Covering a helical face of NrdR with a small three-helix protein

The surface to picture is a helical patch on the target, greasy in the middle and dotted with positive charge, with short loops at its edges. The target is the transcriptional repressor NrdR, which in bacteria controls ribonucleotide reductase genes; the chain shown may be one domain of it. The binder is a 94-residue minibinder. Its structures and binding effects alike were computed, and only experiments could confirm them.

Target, NrdR: MKCGNRFTTYERLGDNPLIVVKADGSSQVFNREKLYRGISIACAKRPNIPNDKKTEIIDAIETALRNSGRAEINSKDLGDMVLEHLKPLDDVAYIRFASVYKDFQSIEEFQDALKGLK
Starting binder: DDLMDELLEMLIGMSKNGPTEEGLRKFLRGLIESKTQMKEDLIILIEEYVDGKISEEEYEEKLEAIKRDIKFFKLMLKLFIKMVKEFKEKKKKQ

This is the structural model for those sequences.
């Protein structure tokens, strides 16, 4: 279901599915479990990022999106929200998530991600 | 300890502080070790799957993890080659 409406009933905004729009124009409903899996992959080998922290990141993102009243978010902005949470926690997890989520195709994209840690 | 994560830590350090000759040599040794480890991991995974020791789902998850590391390895190798060229040019100017 696609939603472009800007109606402001709180109950509808809180209960309406959020749509994630990808760069190719395709869309899918926001899936908390899919996002958790992506974060878990990036953090799988990092002992200092426990499961509670991963859940906190997703809860914070969902709360921010719910409070924004948005019906849609592009995939890049969603990924950037995760990266902002990972940045203070673990540089390696940040780079691993950026690589998977943005699907780096060139060393320039990889170098830009490294600069993002500065 | 994960060899790929160690390589990422070295790369992050060189990005922040600039590479040294010793740092580049150490990174190259790590790349070689990482390639060897990924090959061994893939062989073991395939053998475990063929021998029926792991489920289809576990096999696919582990295979995808190896594929992501291979992609990461390729990117790091390209960046390493670029860093070596830039380091050589700096030494020529000194």
């Amino acid at each position: 279901m696609k939603c472009g409406n800007r109606f402001t009933t709180y109950e509808r905004l809180g209960d309406n599915p959020l749509i994630v729009v990808k760069a190719d124009g395709s869309s899918q409903v926001f899936n908390r479990e899919k996002l958790y899996r992506g974060i878990s992959i990036a953090c799988a080998k990092r002992p200092n990022i426990p499961n509670d922290k991963k859940t906190e990141i997703i809860d914070a993102i969902e709360t921010a999106l719910r409070n924004s009243g948005r019906a849609e978010i592009n995939s890049k902005d969603l990924g950037d929200m995760v990266l902002e949470h990972l940045k203070p926690l673990d540089d390696v997890a940040y780079i691993r998530f950026a690589s998977v989520y943005k699907d780096f195709q060139s060393i320039e994209e990889f170098q830009d991600a490294l600069k993002g840690l500065k | 300890d994960d060899l790929m994560d160690e390589l990422l830590e070295m790369l992050i350090g060189m990005s922040k502080n600039g590479p040294t000759e010793e740092g580049l040599r150490k990174f190259l040794r790590g790349l070689i070790e990482s390639k060897t480890q990924m090959k061994e991991d893939l062989i073991i995974l395939i053998e475990e799957y063929v021998d029926g020791k792991i489920s289809e789902e576990e096999y696919e998850e582990k295979l995808e993890a190896i594929k992501r590391d291979i992609k990461f390895f390729k990117l790091m190798l390209k960046l390493f080659i670029k860093m070596v060229k830039e380091f050589k040019e700096k030494k020529k100017k000194q």

In the starting model, the binder's first and third helices covered the patch. Binder Phe72 sat against target Ile95, Arg96, Ser99 and Phe110, while binder acids faced target Lys45, Arg46 and Arg96. Each variant below was compared with the parent, the best design so far.

The first variant carried D5S, I12V and L75A. In the parent, Asp5 formed salt bridges with target Arg46 and Arg96, Ile12 packed against Asp91, Val92, Ile95 and Leu117, and Leu75 lay on Phe104, Ser106 and Phe110. Computed binding went down sharply, and the parent stayed. The model could not place this variant reliably, so there were no new contacts to read. Lost charge and lost greasy bulk are both plausible causes, and the trio cannot separate them.

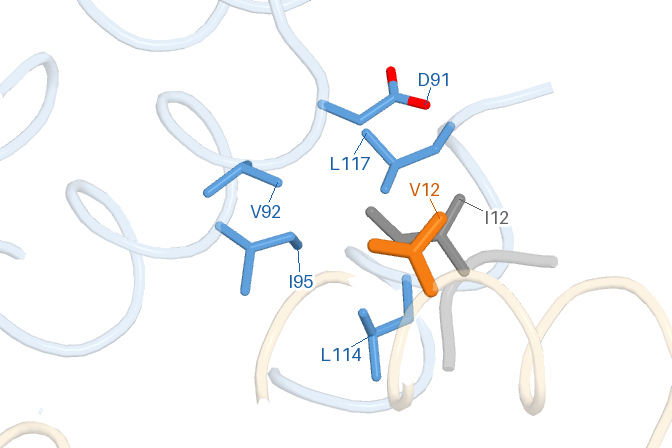
Close-up of I12V, with the old side chain in gray, the new one in orange and target residues Asp91, Val92, Ile95, Leu114 and Leu117 in blue. These views use one predicted model apiece and draw its polar contacts as dashes; the description keeps to bonds found in a majority of the models.

Next came D2Y, R68F and F72R. Asp2 had paired with target Lys45, Arg68 had rested on Ile41, and Phe72 had filled the greasy centre. The combination was predicted to impair binding severely, so the parent was kept. Again no trustworthy placement emerged. One likely contributor is Arg72, which would bring positive charge to a nonpolar spot beside target Arg96.

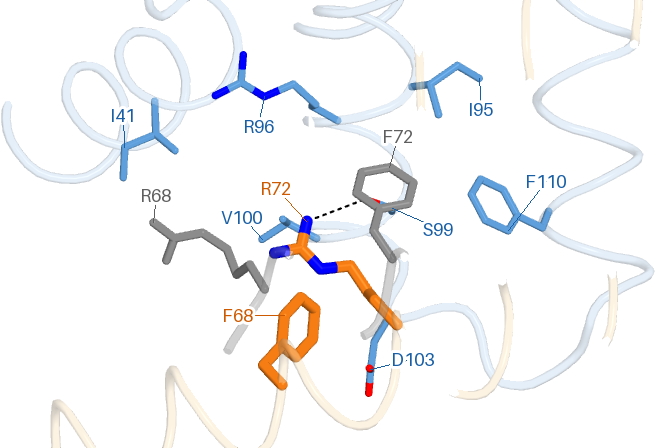
Close-up of F72R and R68F, with target residues Ile41, Ile95, Arg96, Ser99, Val100, Asp103 and Phe110.

The following variant combined L8Y, E9N and D69N. Leu8 had packed on target Val92, Arg96 and Phe110; Glu9 had bridged to Arg46 and touched Val92; Asp69 had bridged to Arg96. The complex was predicted to be strongly destabilized, and the parent remained. With no dependable pose, the cause stays open: the substitutions added bulk at position 8 and removed two negative charges.

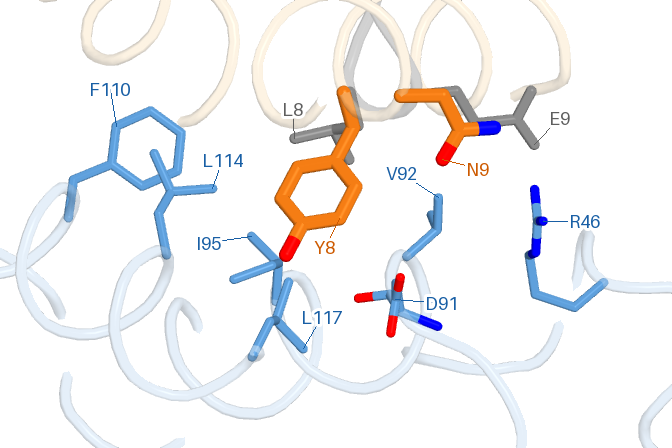
Close-up of L8Y and E9N, the variant laid onto the earlier design's pose, with target residues Arg46, Asp91, Val92, Ile95, Phe110, Leu114 and Leu117.

Then M4K was paired with K71T. Met4 had only grazed target Arg96, whereas Lys71 had made a salt bridge with Asp103 and a side-chain hydrogen bond to the backbone of Phe104. Computed binding fell by a large margin, leaving the parent in place. The interface could not be modelled with confidence. Lys4 would put like charge near Arg96, and Thr71 cannot replace the lost salt bridge; either might have contributed.

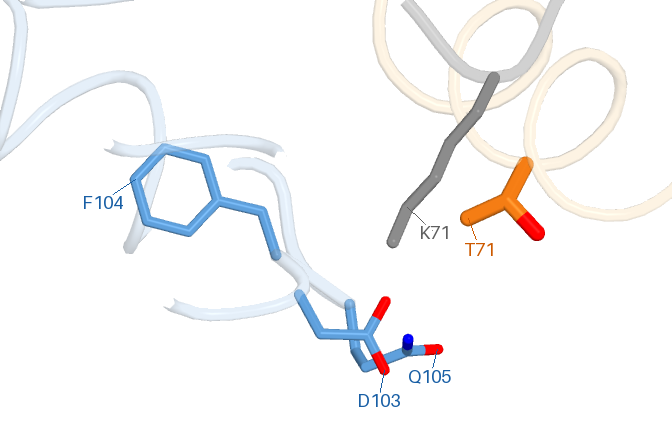
Close-up of K71T, with target residues Asp103, Phe104 and Gln105.

D5E and D69N were tried together. The two aspartates had both bridged to target Arg96, and Asp5 also to Arg46. This variant, too, was predicted to impair binding greatly, and the parent stood. No contacts could be read with confidence. Glu5 keeps the charge but is longer, while Asn69 is similar in size but neutral; the pair does not show which change mattered.

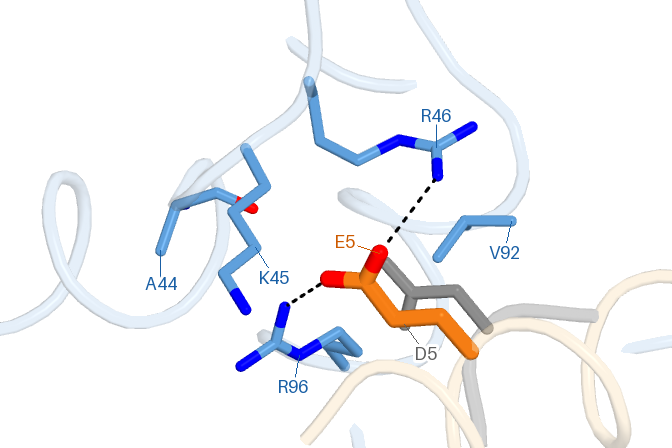
Close-up of D5E, with target residues Ala44, Lys45, Arg46, Val92 and Arg96.

S15V was a single substitution. Ser15 had made a hydrogen bond to target Lys118 through its own backbone, so its side chain had little role there. The change was predicted to improve binding plainly, and S15V joined the parent. Val15 now packed on target Leu114 and Lys115, although Leu8 lost its contact with Phe110. A nonpolar side chain probably suits the ground beside Leu114 better than a hydroxyl.

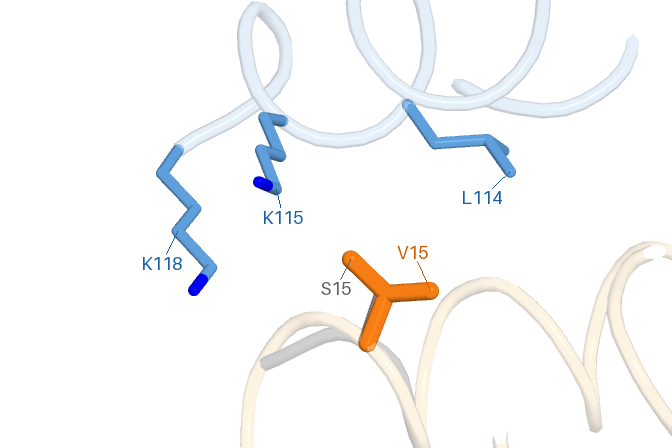
Close-up of S15V, with target residues Leu114, Lys115 and Lys118.

On that new parent, L8V and E9V were introduced. Leu8 packed on target Val92 and Arg96, and Glu9 held its salt bridge with Arg46. Computed binding hardly moved, so neither was adopted. Val8 kept Val92, while Val9 merely brushed it and the salt bridge was gone. Elsewhere, Lys82 of the binder gained a salt bridge with target Glu108, and Ile12 let go of Asp91 and Val92. Gains and losses may have cancelled.

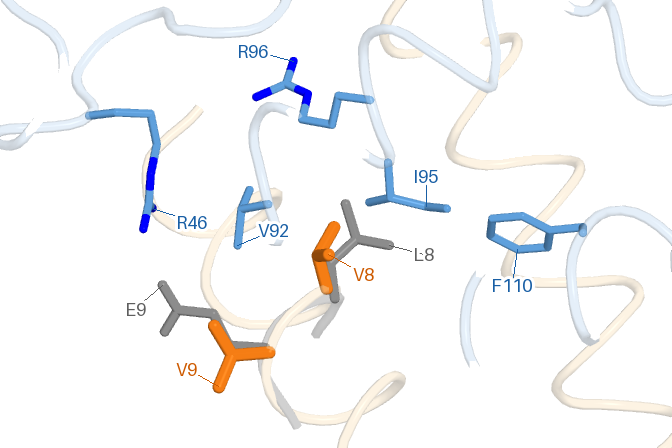
Close-up of L8V and E9V, with target residues Arg46, Val92, Ile95, Arg96 and Phe110.

M4L, E57D and D69R followed. Met4 touched target Arg96 lightly, Glu57 touched nothing on the target, and Asp69 bridged to Arg96. The variant was predicted to destabilize the complex strongly, and the parent was retained. Neither Leu4 nor Arg69 held a steady contact, and Phe72 lost its hold on Arg96. Repulsion between Arg69 and Arg96 is a reasonable suspicion, though three substitutions share the result.

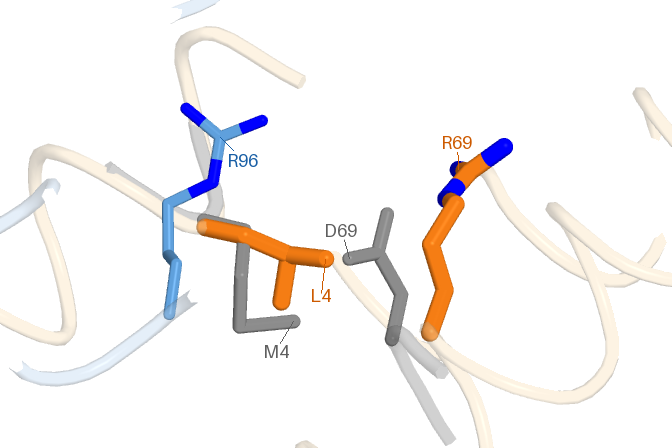
Close-up of D69R and M4L, with target residue Arg96.

E61F replaced a glutamate that had skimmed target Arg37. The computed effect was neutral, and the parent did not change. Phe61 packed on Arg37, Ser40 and Ile41, and Asp2 regained its salt bridge with Lys45, but Leu8 lost Arg96 and Ile12 lost Asp91 and Val92. The new aromatic contact was probably offset by those losses.

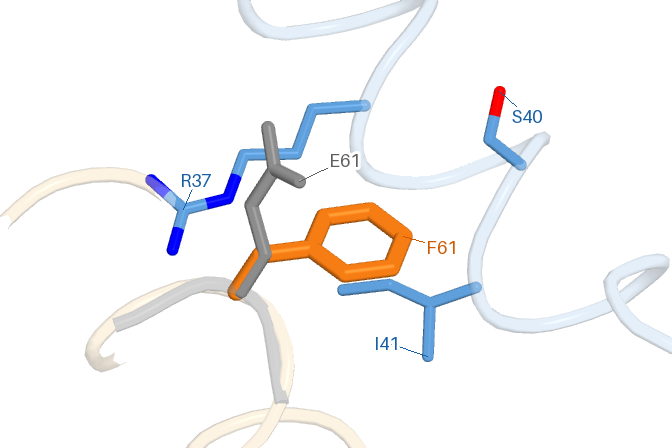
Close-up of E61F, the old binder laid onto the new pose, with target residues Arg37, Ser40 and Ile41.

The variant with E48N, E64M and K90A changed three binder residues that had no steady contact with the target. Computed binding was essentially level, and the parent was kept. The new side chains made no steady contact either, which fits the flat outcome.

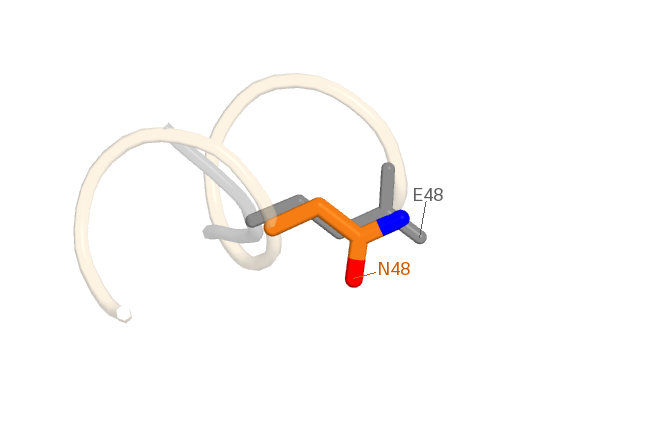
Close-up of E48N, where no target residue is close enough to be drawn.

L8Q, F72E and L75V went in together. Leu8 packed on target Val92 and Arg96, Phe72 on the central Ile95, Arg96, Ser99 and Phe110, and Leu75 on Phe104 and Phe110. Computed binding dropped steeply, so the parent held. The pose was too uncertain to interpret. Placing polar Gln and charged Glu where nonpolar side chains had met greasy residues is a likely problem, with the blame shared.

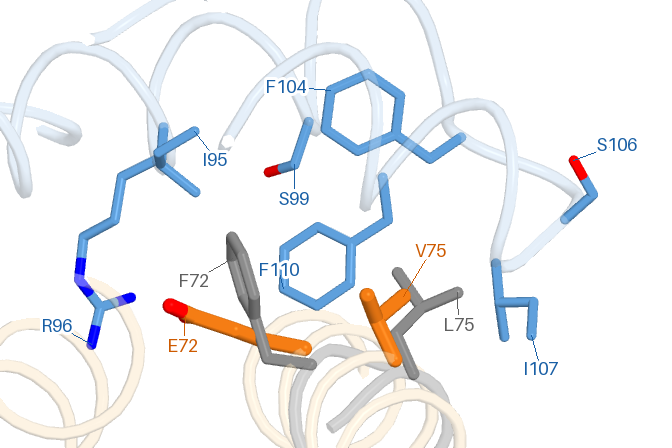
Close-up of F72E and L75V, the variant laid onto the earlier design's pose, with target residues Ile95, Arg96, Ser99, Phe104, Ser106, Ile107 and Phe110.

V15A, L75V and L79M kept everything nonpolar. Val15 packed on target Leu114 and Lys115, Leu75 on Phe104 and Phe110, and Leu79 on Phe110 and Gln111. Even so, the set was predicted to impair binding heavily, and the parent survived. No reliable contacts were available. Two side chains became smaller and one changed shape, so poorer filling of the surface is possible.

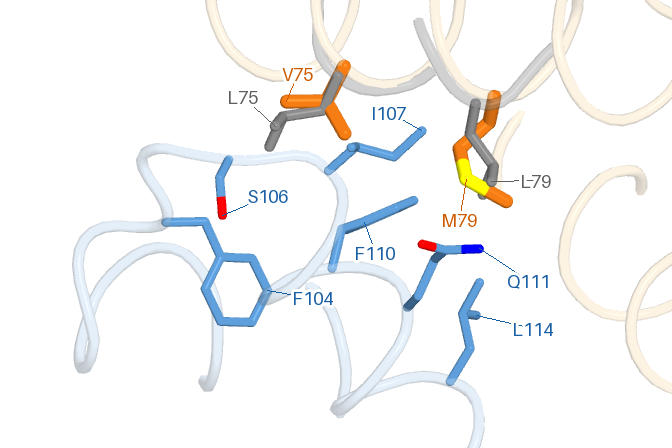
Close-up of L79M and L75V, with target residues Phe104, Ser106, Ile107, Phe110, Gln111 and Leu114.

L77D altered a leucine on the third helix that had no steady target contact. The complex was nonetheless predicted to be strongly destabilized, and the parent stayed. Asp77 did not reach the target either; Asp2 gained a salt bridge with Lys45 while Asp69 lost its own with Arg96. Those contacts do not explain so large a drop. Leu77 may instead support the binder's own fold, where a charge would be unwelcome.

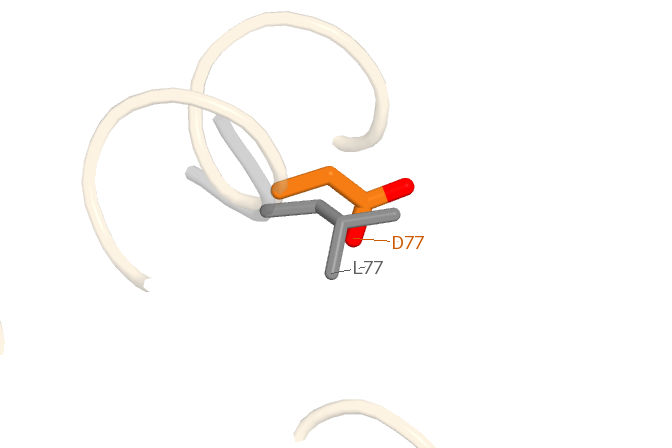
Close-up of L77D, where no target residue is close enough to be drawn.

M4L was then tested alone, at the spot where Met4 grazed target Arg96. Computed binding was practically unchanged, and the parent remained. Leu4 touched Arg96 just as lightly, and Leu8 picked up Ile95. One nonpolar side chain had replaced another, which probably explains the small effect.

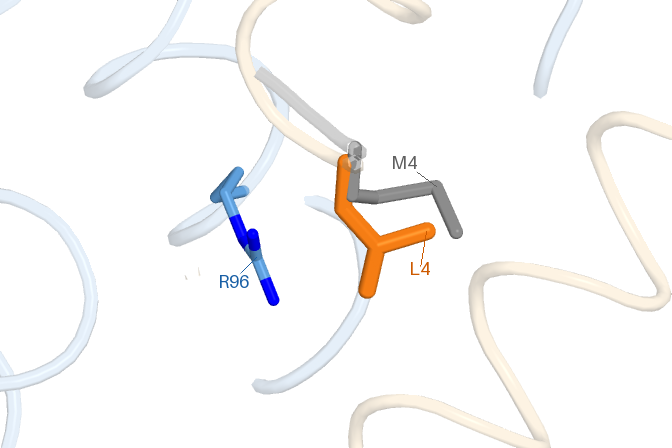
Close-up of M4L, with target residue Arg96.

M4L returned with D5N and S34L. Asp5 had its salt bridges with target Arg46 and Arg96, and Ser34 was away from the interface. The trio was predicted to improve binding plainly, and all three substitutions were carried forward. The side chain of Asn5 hydrogen-bonded to the backbone of Ala44 and also to Arg96, still packing on Val92. Asp1 gained a salt bridge with Arg96 as Asp69 lost one. Since M4L alone had been neutral, the gain probably needed D5N, S34L or the combination.

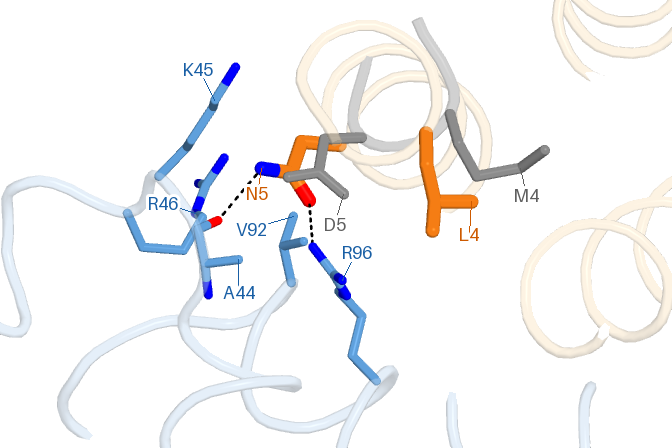
Close-up of D5N and M4L, with target residues Ala44, Lys45, Arg46, Val92 and Arg96.

L8A and I81K came next. Leu8 packed on target Val92 and Arg96, and Ile81 had no steady contact. Binding was predicted to improve plainly again, so both entered the parent. Ala8 kept only Val92, but Glu61 gained a salt bridge with Arg37 and Ala65 packed on Ile41, while Lys71 lost Asp103 and Met76 lost Phe110. A small side chain appears acceptable at position 8, but the gain cannot be assigned to either substitution.

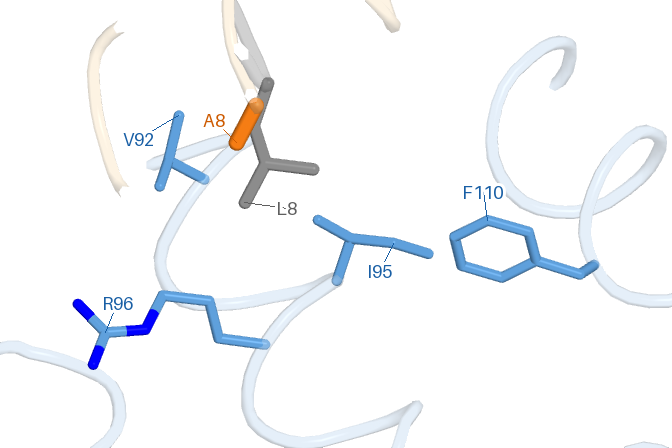
Close-up of L8A, with target residues Val92, Ile95, Arg96 and Phe110.

A8Y put a large aromatic where Ala8 had packed on target Val92. Computed binding went down sharply, and the parent was kept. Tyr8 actually touched more of the target, reaching Val92, Ile95 and Arg96. Yet Asn5 lost Val92, Ile12 lost Leu114, and Lys16 lost its hydrogen bond to the backbone of Leu117. Being a lone substitution, it suggests that Tyr is too bulky here.

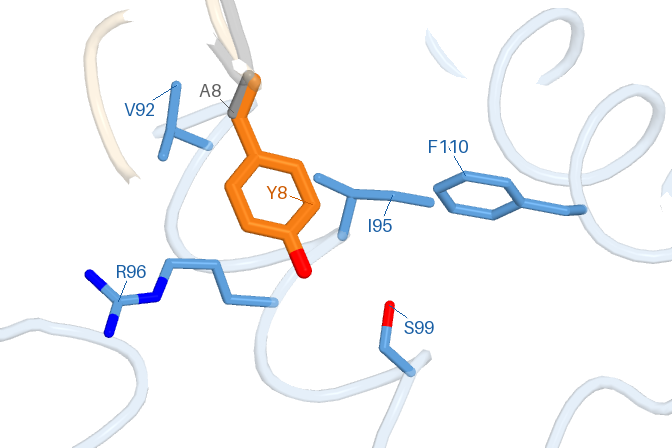
Close-up of A8Y, with target residues Val92, Ile95, Arg96, Ser99 and Phe110.

E56K was combined with E61F. Glu56 had no steady target contact, and Glu61 now packed on and bridged to target Arg37. The prediction showed no real change, and the parent stayed. Phe61 packed on Arg37 and Ile41, but Leu75 lost Phe104. Aromatic packing may roughly have made up for the missing salt bridge.

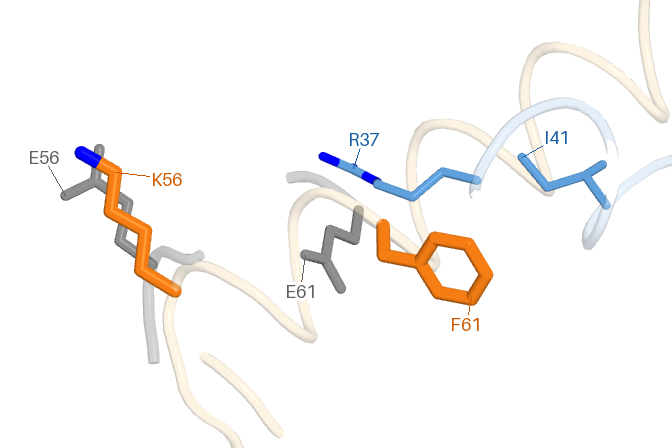
Close-up of E61F and E56K, with target residues Arg37 and Ile41.

E64M was joined to D69R. Glu64 lacked a steady target contact, and Asp69 bridged to target Arg96. Computed binding came out about even, leaving the parent unchanged. Met64 packed on Ile41, whereas Arg69 barely met Arg96. The new nonpolar contact may have compensated for the lost charge pair.

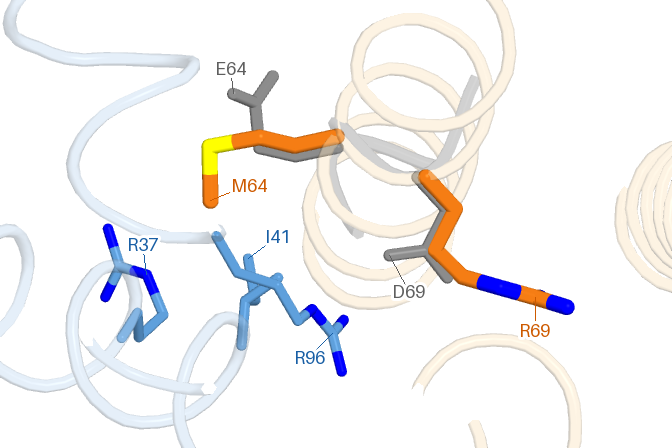
Close-up of D69R and E64M, with target residues Arg37, Ile41 and Arg96.

The best design overall was therefore the parent that arose with L8A and I81K, which also carried S15V, M4L, D5N and S34L. Its binding was predicted to be far better than that of the starting binder.

Final binder: DDLLNELAEMLIGMVKNGPTEEGLRKFLRGLIELKTQMKEDLIILIEEYVDGKISEEEYEEKLEAIKRDIKFFKLMLKLFKKMVKEFKEKKKKQ

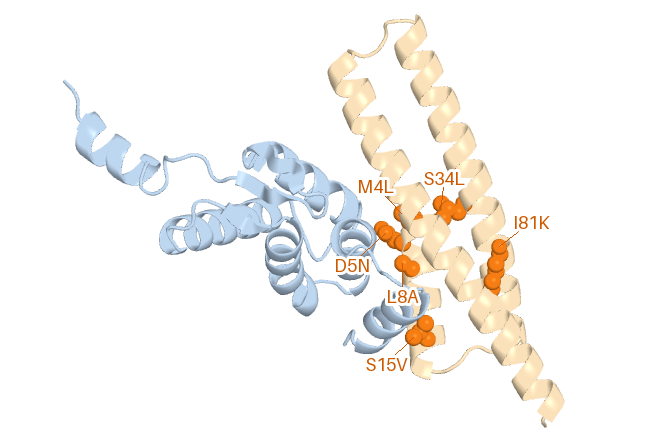
The whole final complex, with the target in pale blue, the binder in pale orange and the side chains that differ from the start as orange spheres.

What, then, does this target want from a binder? The predictions favor a nonpolar core on the third helix: Phe72 over target Ile95, Arg96, Ser99 and Phe110, with Leu75 and Leu79 beside it. Every variant that changed these residues fell sharply, though always alongside other substitutions. On the first helix, Ile12 and Val15 cover the ground near target Leu114; Val15 has the clearest support, because S15V helped alone.

Position 8 favors a small nonpolar residue, and Tyr is best avoided there. At position 5, Asn is favored for its hydrogen bonds to target Ala44 and Arg96, with the caveat that it arrived in company. Acids suit the positive rim: Glu9 faces Arg46, Glu61 faces Arg37 and Asp69 faces Arg96. None looks indispensable, since Val9, Phe61 and Arg69 each appeared in a variant with little net change, but Arg69 also appeared in one that dropped sharply. Lys71 is worth keeping, on the weaker evidence of one paired substitution.

Finally, the predictions advise against a charge at Leu77, even though it does not touch the target. Positions away from the interface are not automatically free to change.